Biochemist: An aspartate on the target, together with a second one nearby, holds a binder lysine in salt bridges. The target is a calcineurin-like phosphoesterase domain protein from Fusobacterium, and its partner is a 76-residue minibinder.

The target reads: MSSNFKIEYINENDYNKIFVVSDIHGYYNLFEKLLNKIDLKKDDLLIILGDSCDRGENSIELYLKYIELQEQGYPIKHIWGNHEEMLYESAFISSYYKDLWYKVGGDETVYNYVQYIKKNYRKR

The starting binder reads: QNRPFIYELEKNTDAPPSDPEADDIIIVGRRDTEPDPDDPDGLLYFLVLSVRSAKGEIYEKREQIRADNAARLLNQ

Structural biologist: Every structure and binding outcome here is predicted rather than measured. Each trial makes one binder substitution in the baseline, the best design so far.

Biochemist: Binder L74, in the helix, rests against target N4. True or false: L74Y would favor binding.

Structural biologist: False; predicted binding is about the same. Tyrosine leans on target K6 instead, apparently an even trade, so leucine stays.

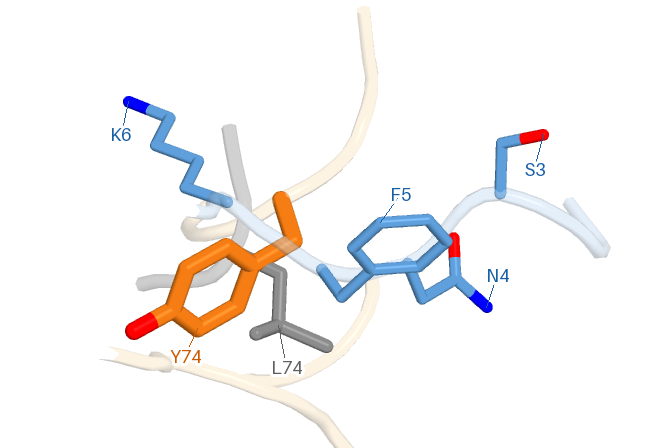
L74Y beside target N4 and K6, with the old side chain gray, the new one orange and target residues blue. Dashes in these pictures mark polar contacts in a single prediction; some don't hold up in repeat predictions, and the text doesn't count them.

Biochemist: Binder D23, in a loop, hydrogen-bonds to target N13 and the backbone of E12, close to that glutamate's charge. True or false: D23H weakens binding.

Structural biologist: False, predicted binding strengthens, and D23H joins the baseline. Histidine keeps those bonds and adds another to target E12, probably turning a repulsion between acids into a useful contact.

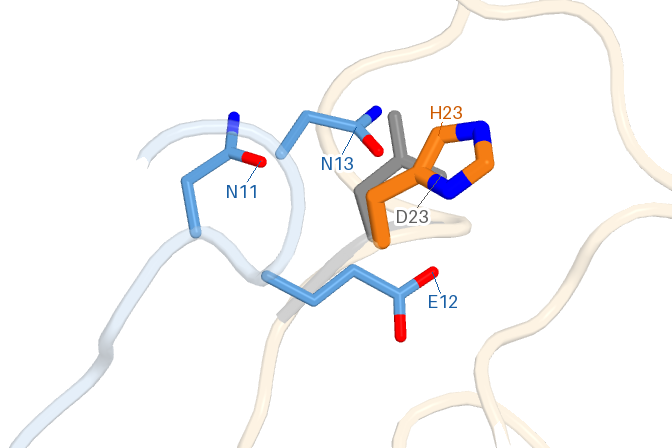
D23H beside target E12 and N13.

Biochemist: Binder Y59, on strand 4, only grazes target L49. Does Y59N undermine the baseline?

Structural biologist: Yes, predicted binding is far worse. Asparagine still grazes that leucine, but the binder shifts and loses packing against target V20, I47 and G81. A polar amide may suit this hydrophobic neighborhood poorly.

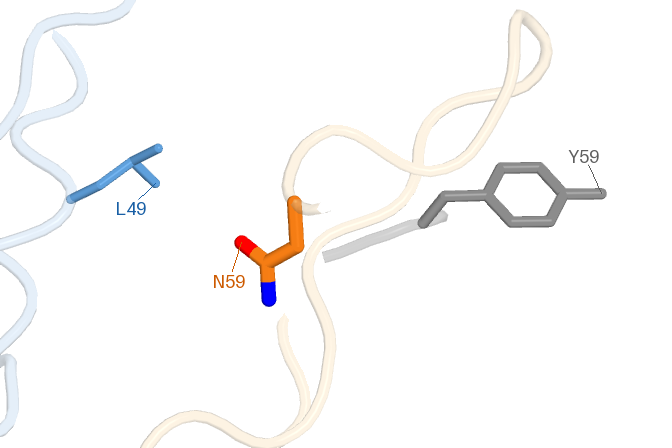
Y59N near target L49, with the old binder overlaid on the new pose.

Biochemist: Binder R31, on strand 2, hydrogen-bonds to target N4, including backbone to backbone. True or false: R31V would favor binding.

Structural biologist: True in the prediction, and it is carried forward. Valine pairs with the backbone of target S3 and packs against target F5, while binder G29 and D32 gain hydrogen bonds. Valine's preference for strands plausibly helps the chains zip together.

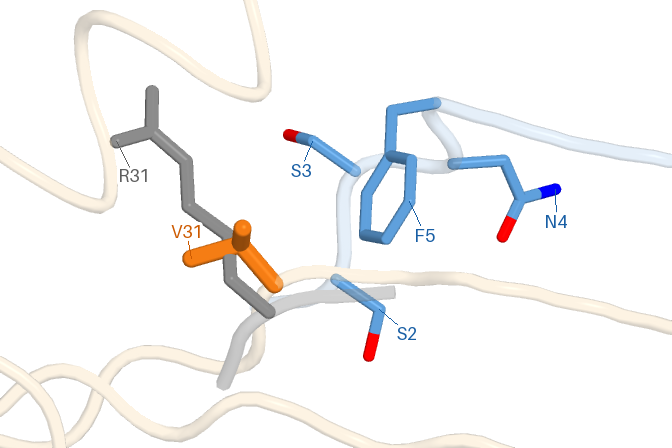
R31V beside target S3, N4 and F5.

Biochemist: On the same strand, I26 lies against target Y9. True or false: I26K makes a weaker binder.

Structural biologist: False; computed binding barely shifts, so isoleucine stays. Lysine touches target I7 and Y9, its long hydrocarbon stem perhaps standing in for isoleucine.

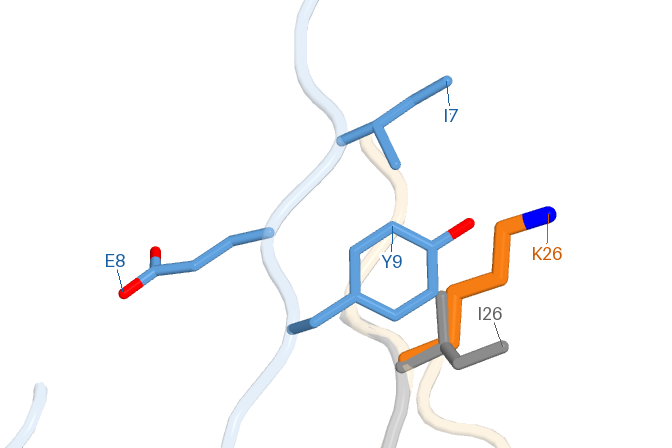
I26K beside target I7 and Y9.

Biochemist: Binder D24 also contacts target Y9. Does D24L undermine what the baseline does well?

Structural biologist: No, it is predicted to keep pace, and is not adopted. Leucine adds target N11, but binder P4 and F5 lose packing elsewhere, which may cancel any gain.

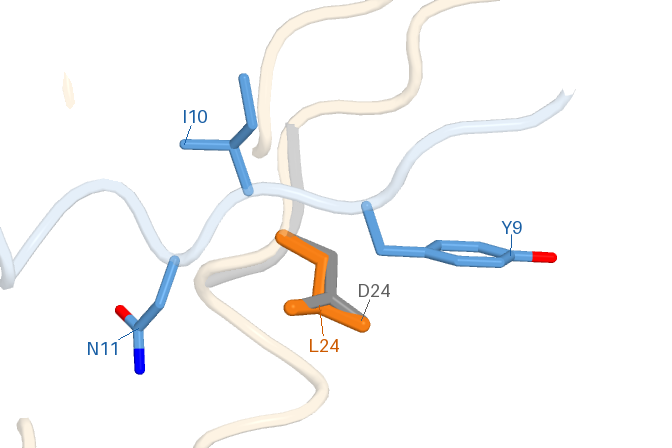
D24L beside target Y9 and N11.

Biochemist: Binder V28, on strand 2, brushes target N4 and K6. Would V28E favor binding?

Structural biologist: No, modelled binding is essentially unaffected. Glutamate settles against target N4 but forms no salt bridge with K6, so its charge seems to buy little.

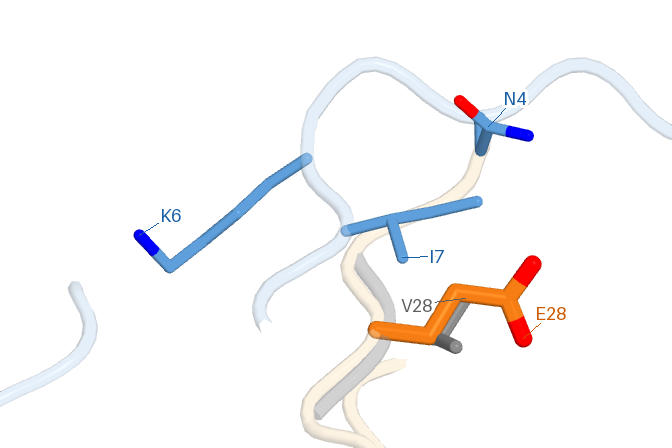
V28E beside target N4 and K6.

Biochemist: Farther along, binder T33 pairs with the backbone of target M1. True or false: T33V weakens binding.

Structural biologist: False; the prediction hardly moves. Valine adds packing on that methionine and preserves the backbone bond, which either side chain seems able to support.

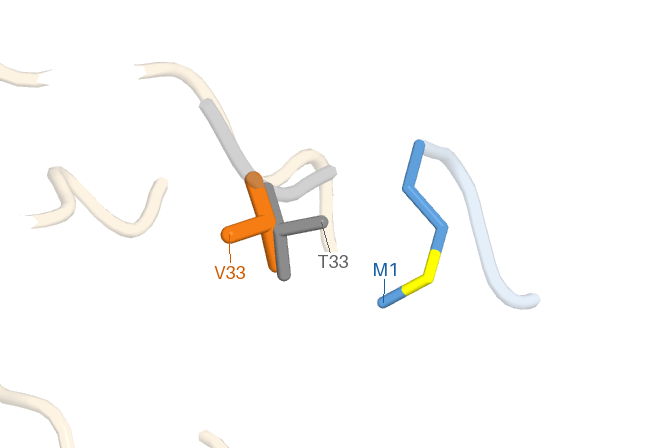
T33V beside target M1.

Biochemist: The binder's terminal Q76 scarcely reaches target F5. Does Q76A undermine the baseline?

Structural biologist: No, predicted binding holds level. Alanine has no lasting target contact, suggesting there is little here to lose.

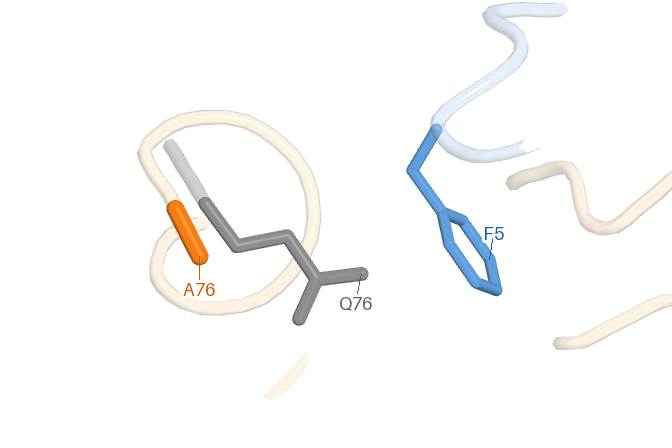
Q76A near target F5.

Biochemist: Binder D32, on strand 2, hydrogen-bonds to target S2. True or false: D32H would favor binding.

Structural biologist: False; expected binding is much the same. Histidine keeps that bond and adds one to the backbone of target M1, perhaps worth little at a chain end. The baseline still carries just D23H and R31V.

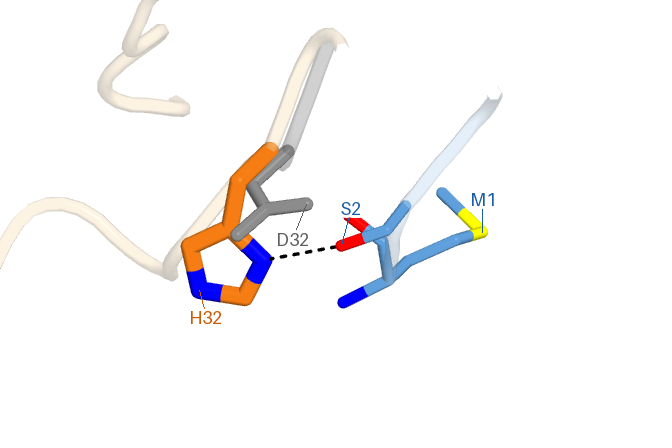
D32H beside target M1 and S2.

Biochemist: Back to binder Y59 and its glancing contact with target L49. True or false: Y59V makes a weaker binder.

Structural biologist: False, it is predicted to bind more strongly and becomes the baseline. Valine packs against target V20. Since asparagine fares so badly, the benefit probably comes from a hydrophobic, strand-friendly side chain rather than from smaller size alone.

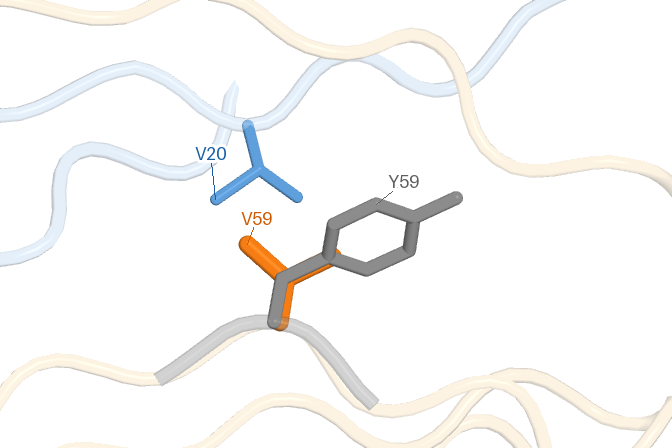
Y59V beside target V20.

Biochemist: Binder E63, on strand 4, touches target N82 and sits near the target's acidic D23 and D51. Does E63Q undermine the baseline?

Structural biologist: No, it keeps pace in the prediction, and glutamate stays. Glutamine removes the like charge and hydrogen-bonds to target D51 while still touching N82. The contacts don't explain why that brings no gain.

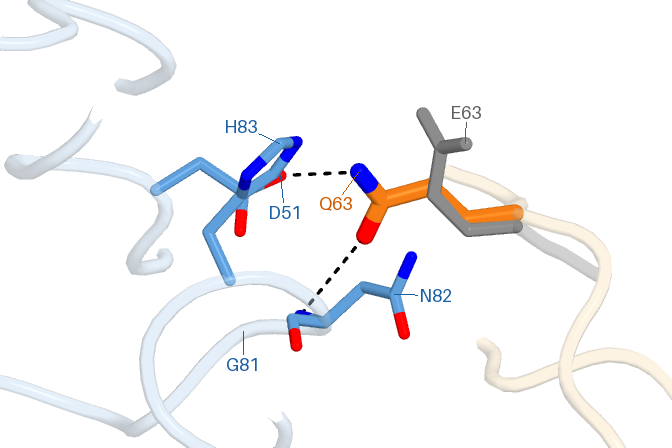
E63Q beside target D51 and N82.

Biochemist: Take that same glutamate by the target's acid pair. True or false: E63Y would favor binding.

Structural biologist: False; it is predicted to disfavor binding. Tyrosine also bonds to target D51, but binder V59 loses target V20, and binder K61 loses its bond to the backbone of target L49. The bulky ring may disturb its neighbors.

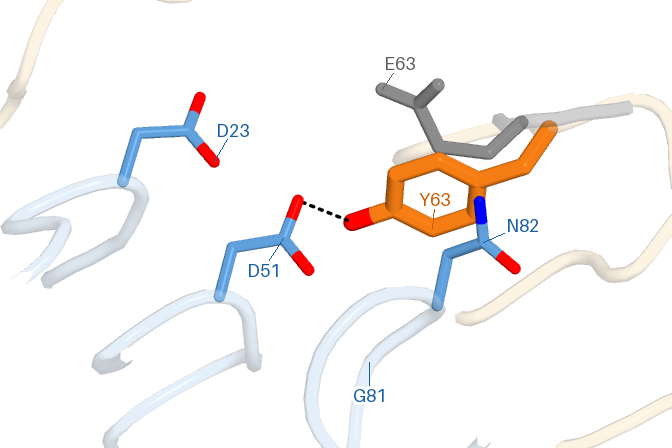
E63Y beside target D23, D51 and N82.

Biochemist: Binder L74 now rests on target S3. True or false: L74F weakens binding.

Structural biologist: True, modelled binding weakens. Phenylalanine moves to target N4, and the strand pairing rearranges, with binder G29 losing its bond to target F5. That may be the cost, though ring size alone is no explanation, as tyrosine is tolerated in the starting design.

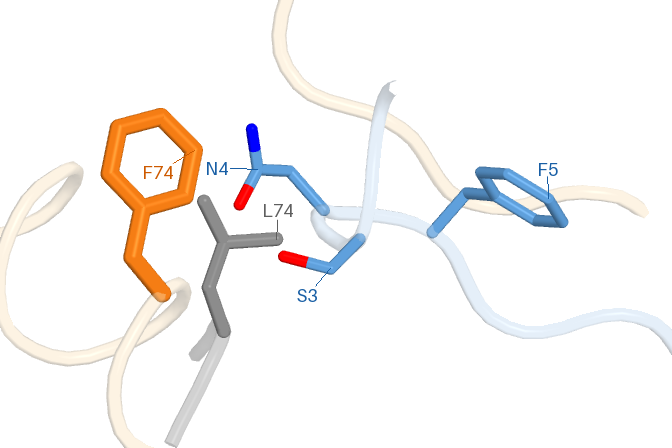
L74F beside target S3, N4 and F5.

Biochemist: Binder I26 still lies against target Y9. Does I26L undermine the baseline?

Structural biologist: No, computed binding keeps up. Leucine covers the same tyrosine, which seems content with several kinds of aliphatic surface.

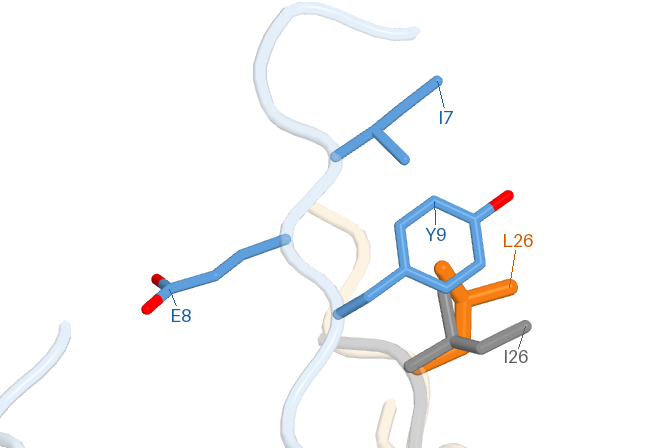
I26L beside target Y9.

Biochemist: Binder N69, in the helix, sits at the fringe of target E85 and E89. Would N69D favor binding?

Structural biologist: No, it is predicted to disfavor binding, so asparagine stays. Aspartate puts a negative charge next to target E89. Repulsion is the likely cost, even though binder D68 is no longer close to that glutamate.

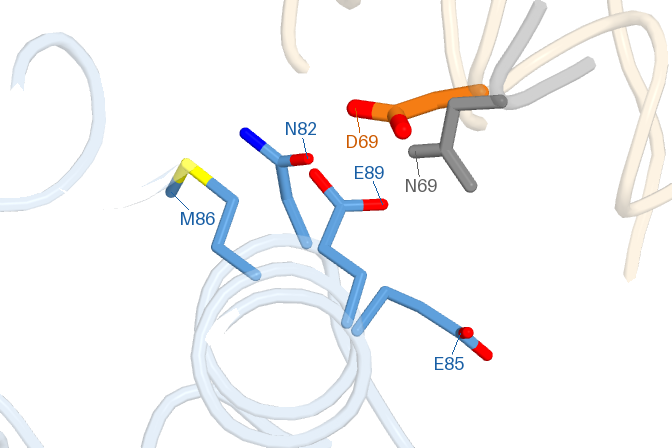
N69D beside target E85 and E89.

Biochemist: Binder F5, on strand 1, packs along target V20, V21 and S22 and pairs with the serine's backbone. True or false: F5W weakens binding.

Structural biologist: False; predicted binding is about level. Tryptophan makes the same contacts, so its larger ring apparently adds nothing useful.

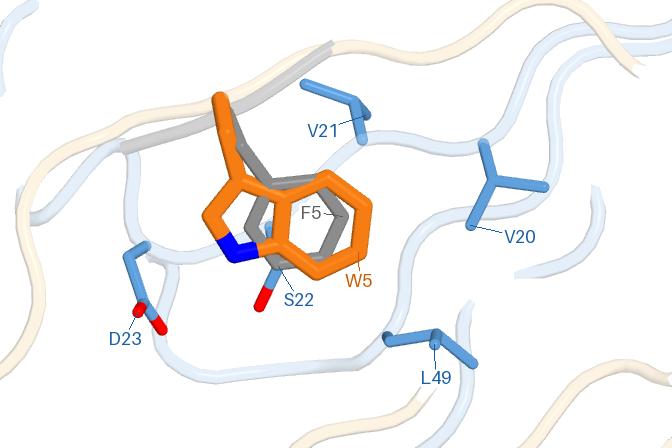
F5W beside target V20, V21 and S22.

Biochemist: Binder K61, on strand 4, is the lysine bridging target D23 and D51. It also hydrogen-bonds to target S22 and the backbone of target L49. Does K61R undermine the baseline?

Structural biologist: No, it is expected to keep pace, and lysine stays. Arginine trades those hydrogen bonds for one to target N82 but preserves both salt bridges, suggesting that the positive charge matters most.

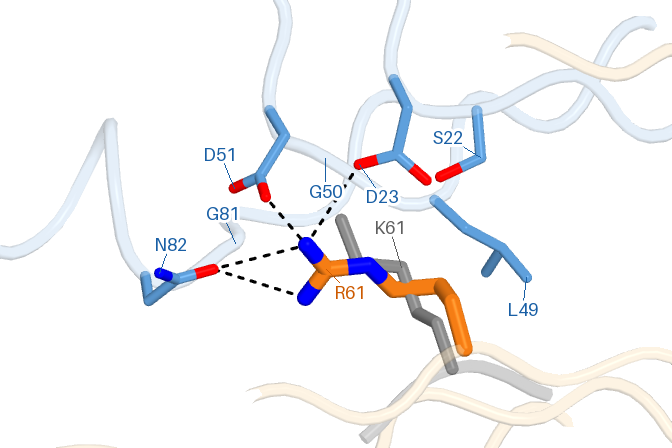
K61R beside target D23, D51 and N82.

Biochemist: Binder D32 still hydrogen-bonds to target S2. True or false: D32V would favor binding.

Structural biologist: False; computed binding is much the same. Valine only skims target M1 and S2, while binder R30 picks up a hydrogen bond to that serine, possibly compensating.

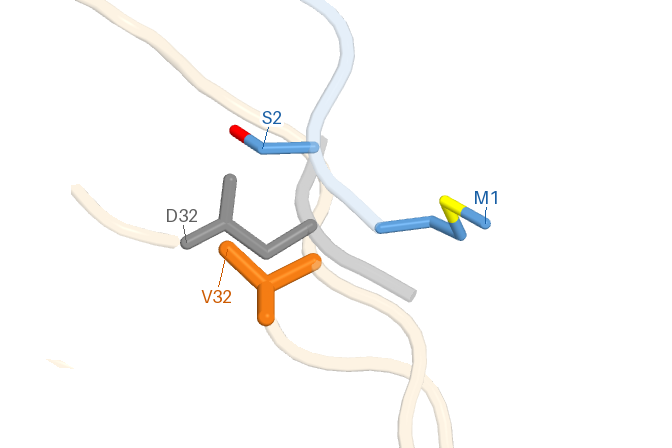
D32V near target M1 and S2.

Biochemist: Which design comes out best overall?

Structural biologist: The one carrying D23H, R31V and Y59V. It is predicted to bind far better than the start, and its interface is modelled with confidence.

It reads: QNRPFIYELEKNTDAPPSDPEAHDIIIVGRVDTEPDPDDPDGLLYFLVLSVRSAKGEIVEKREQIRADNAARLLNQ

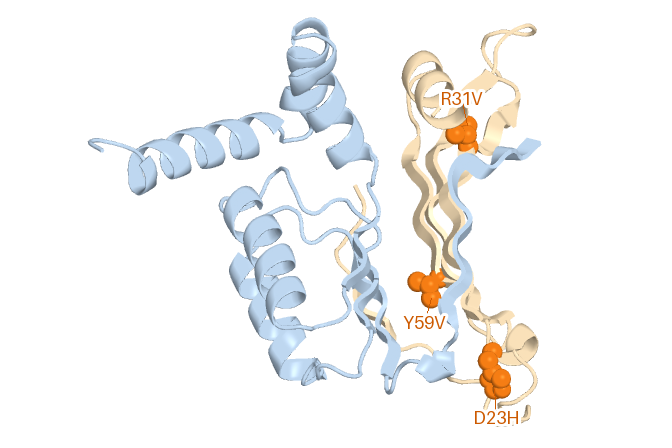
The final complex, with the target pale blue, the binder pale orange and the side chains that differ from the start as orange spheres.

Biochemist: So what does this target want from a binder?

Structural biologist: The predictions favor backbone pairing on two fronts: binder residues 5 to 9 along target I18 to S22, and binder residues 23 to 33 along target M1 to E12. Hydrophobic side chains at binder I6, L9, I25, I27, L49 and V51 cover the target's nonpolar surface. Valine is favored at binder positions 31 and 59, against target F5 and V20 respectively, and histidine at binder position 23, bonding to target E12. Positive charges at binder K61, R66 and R72 meet the target's acids.

The predictions disfavor aspartate at binder positions 23 and 69, asparagine at 59, tyrosine at 63 and phenylalanine at 74. Binder positions 24, 26, 28, 32, 33 and 76 tolerate the substitutions tried, and extra contacts along that strand do not by themselves bring stronger predicted binding.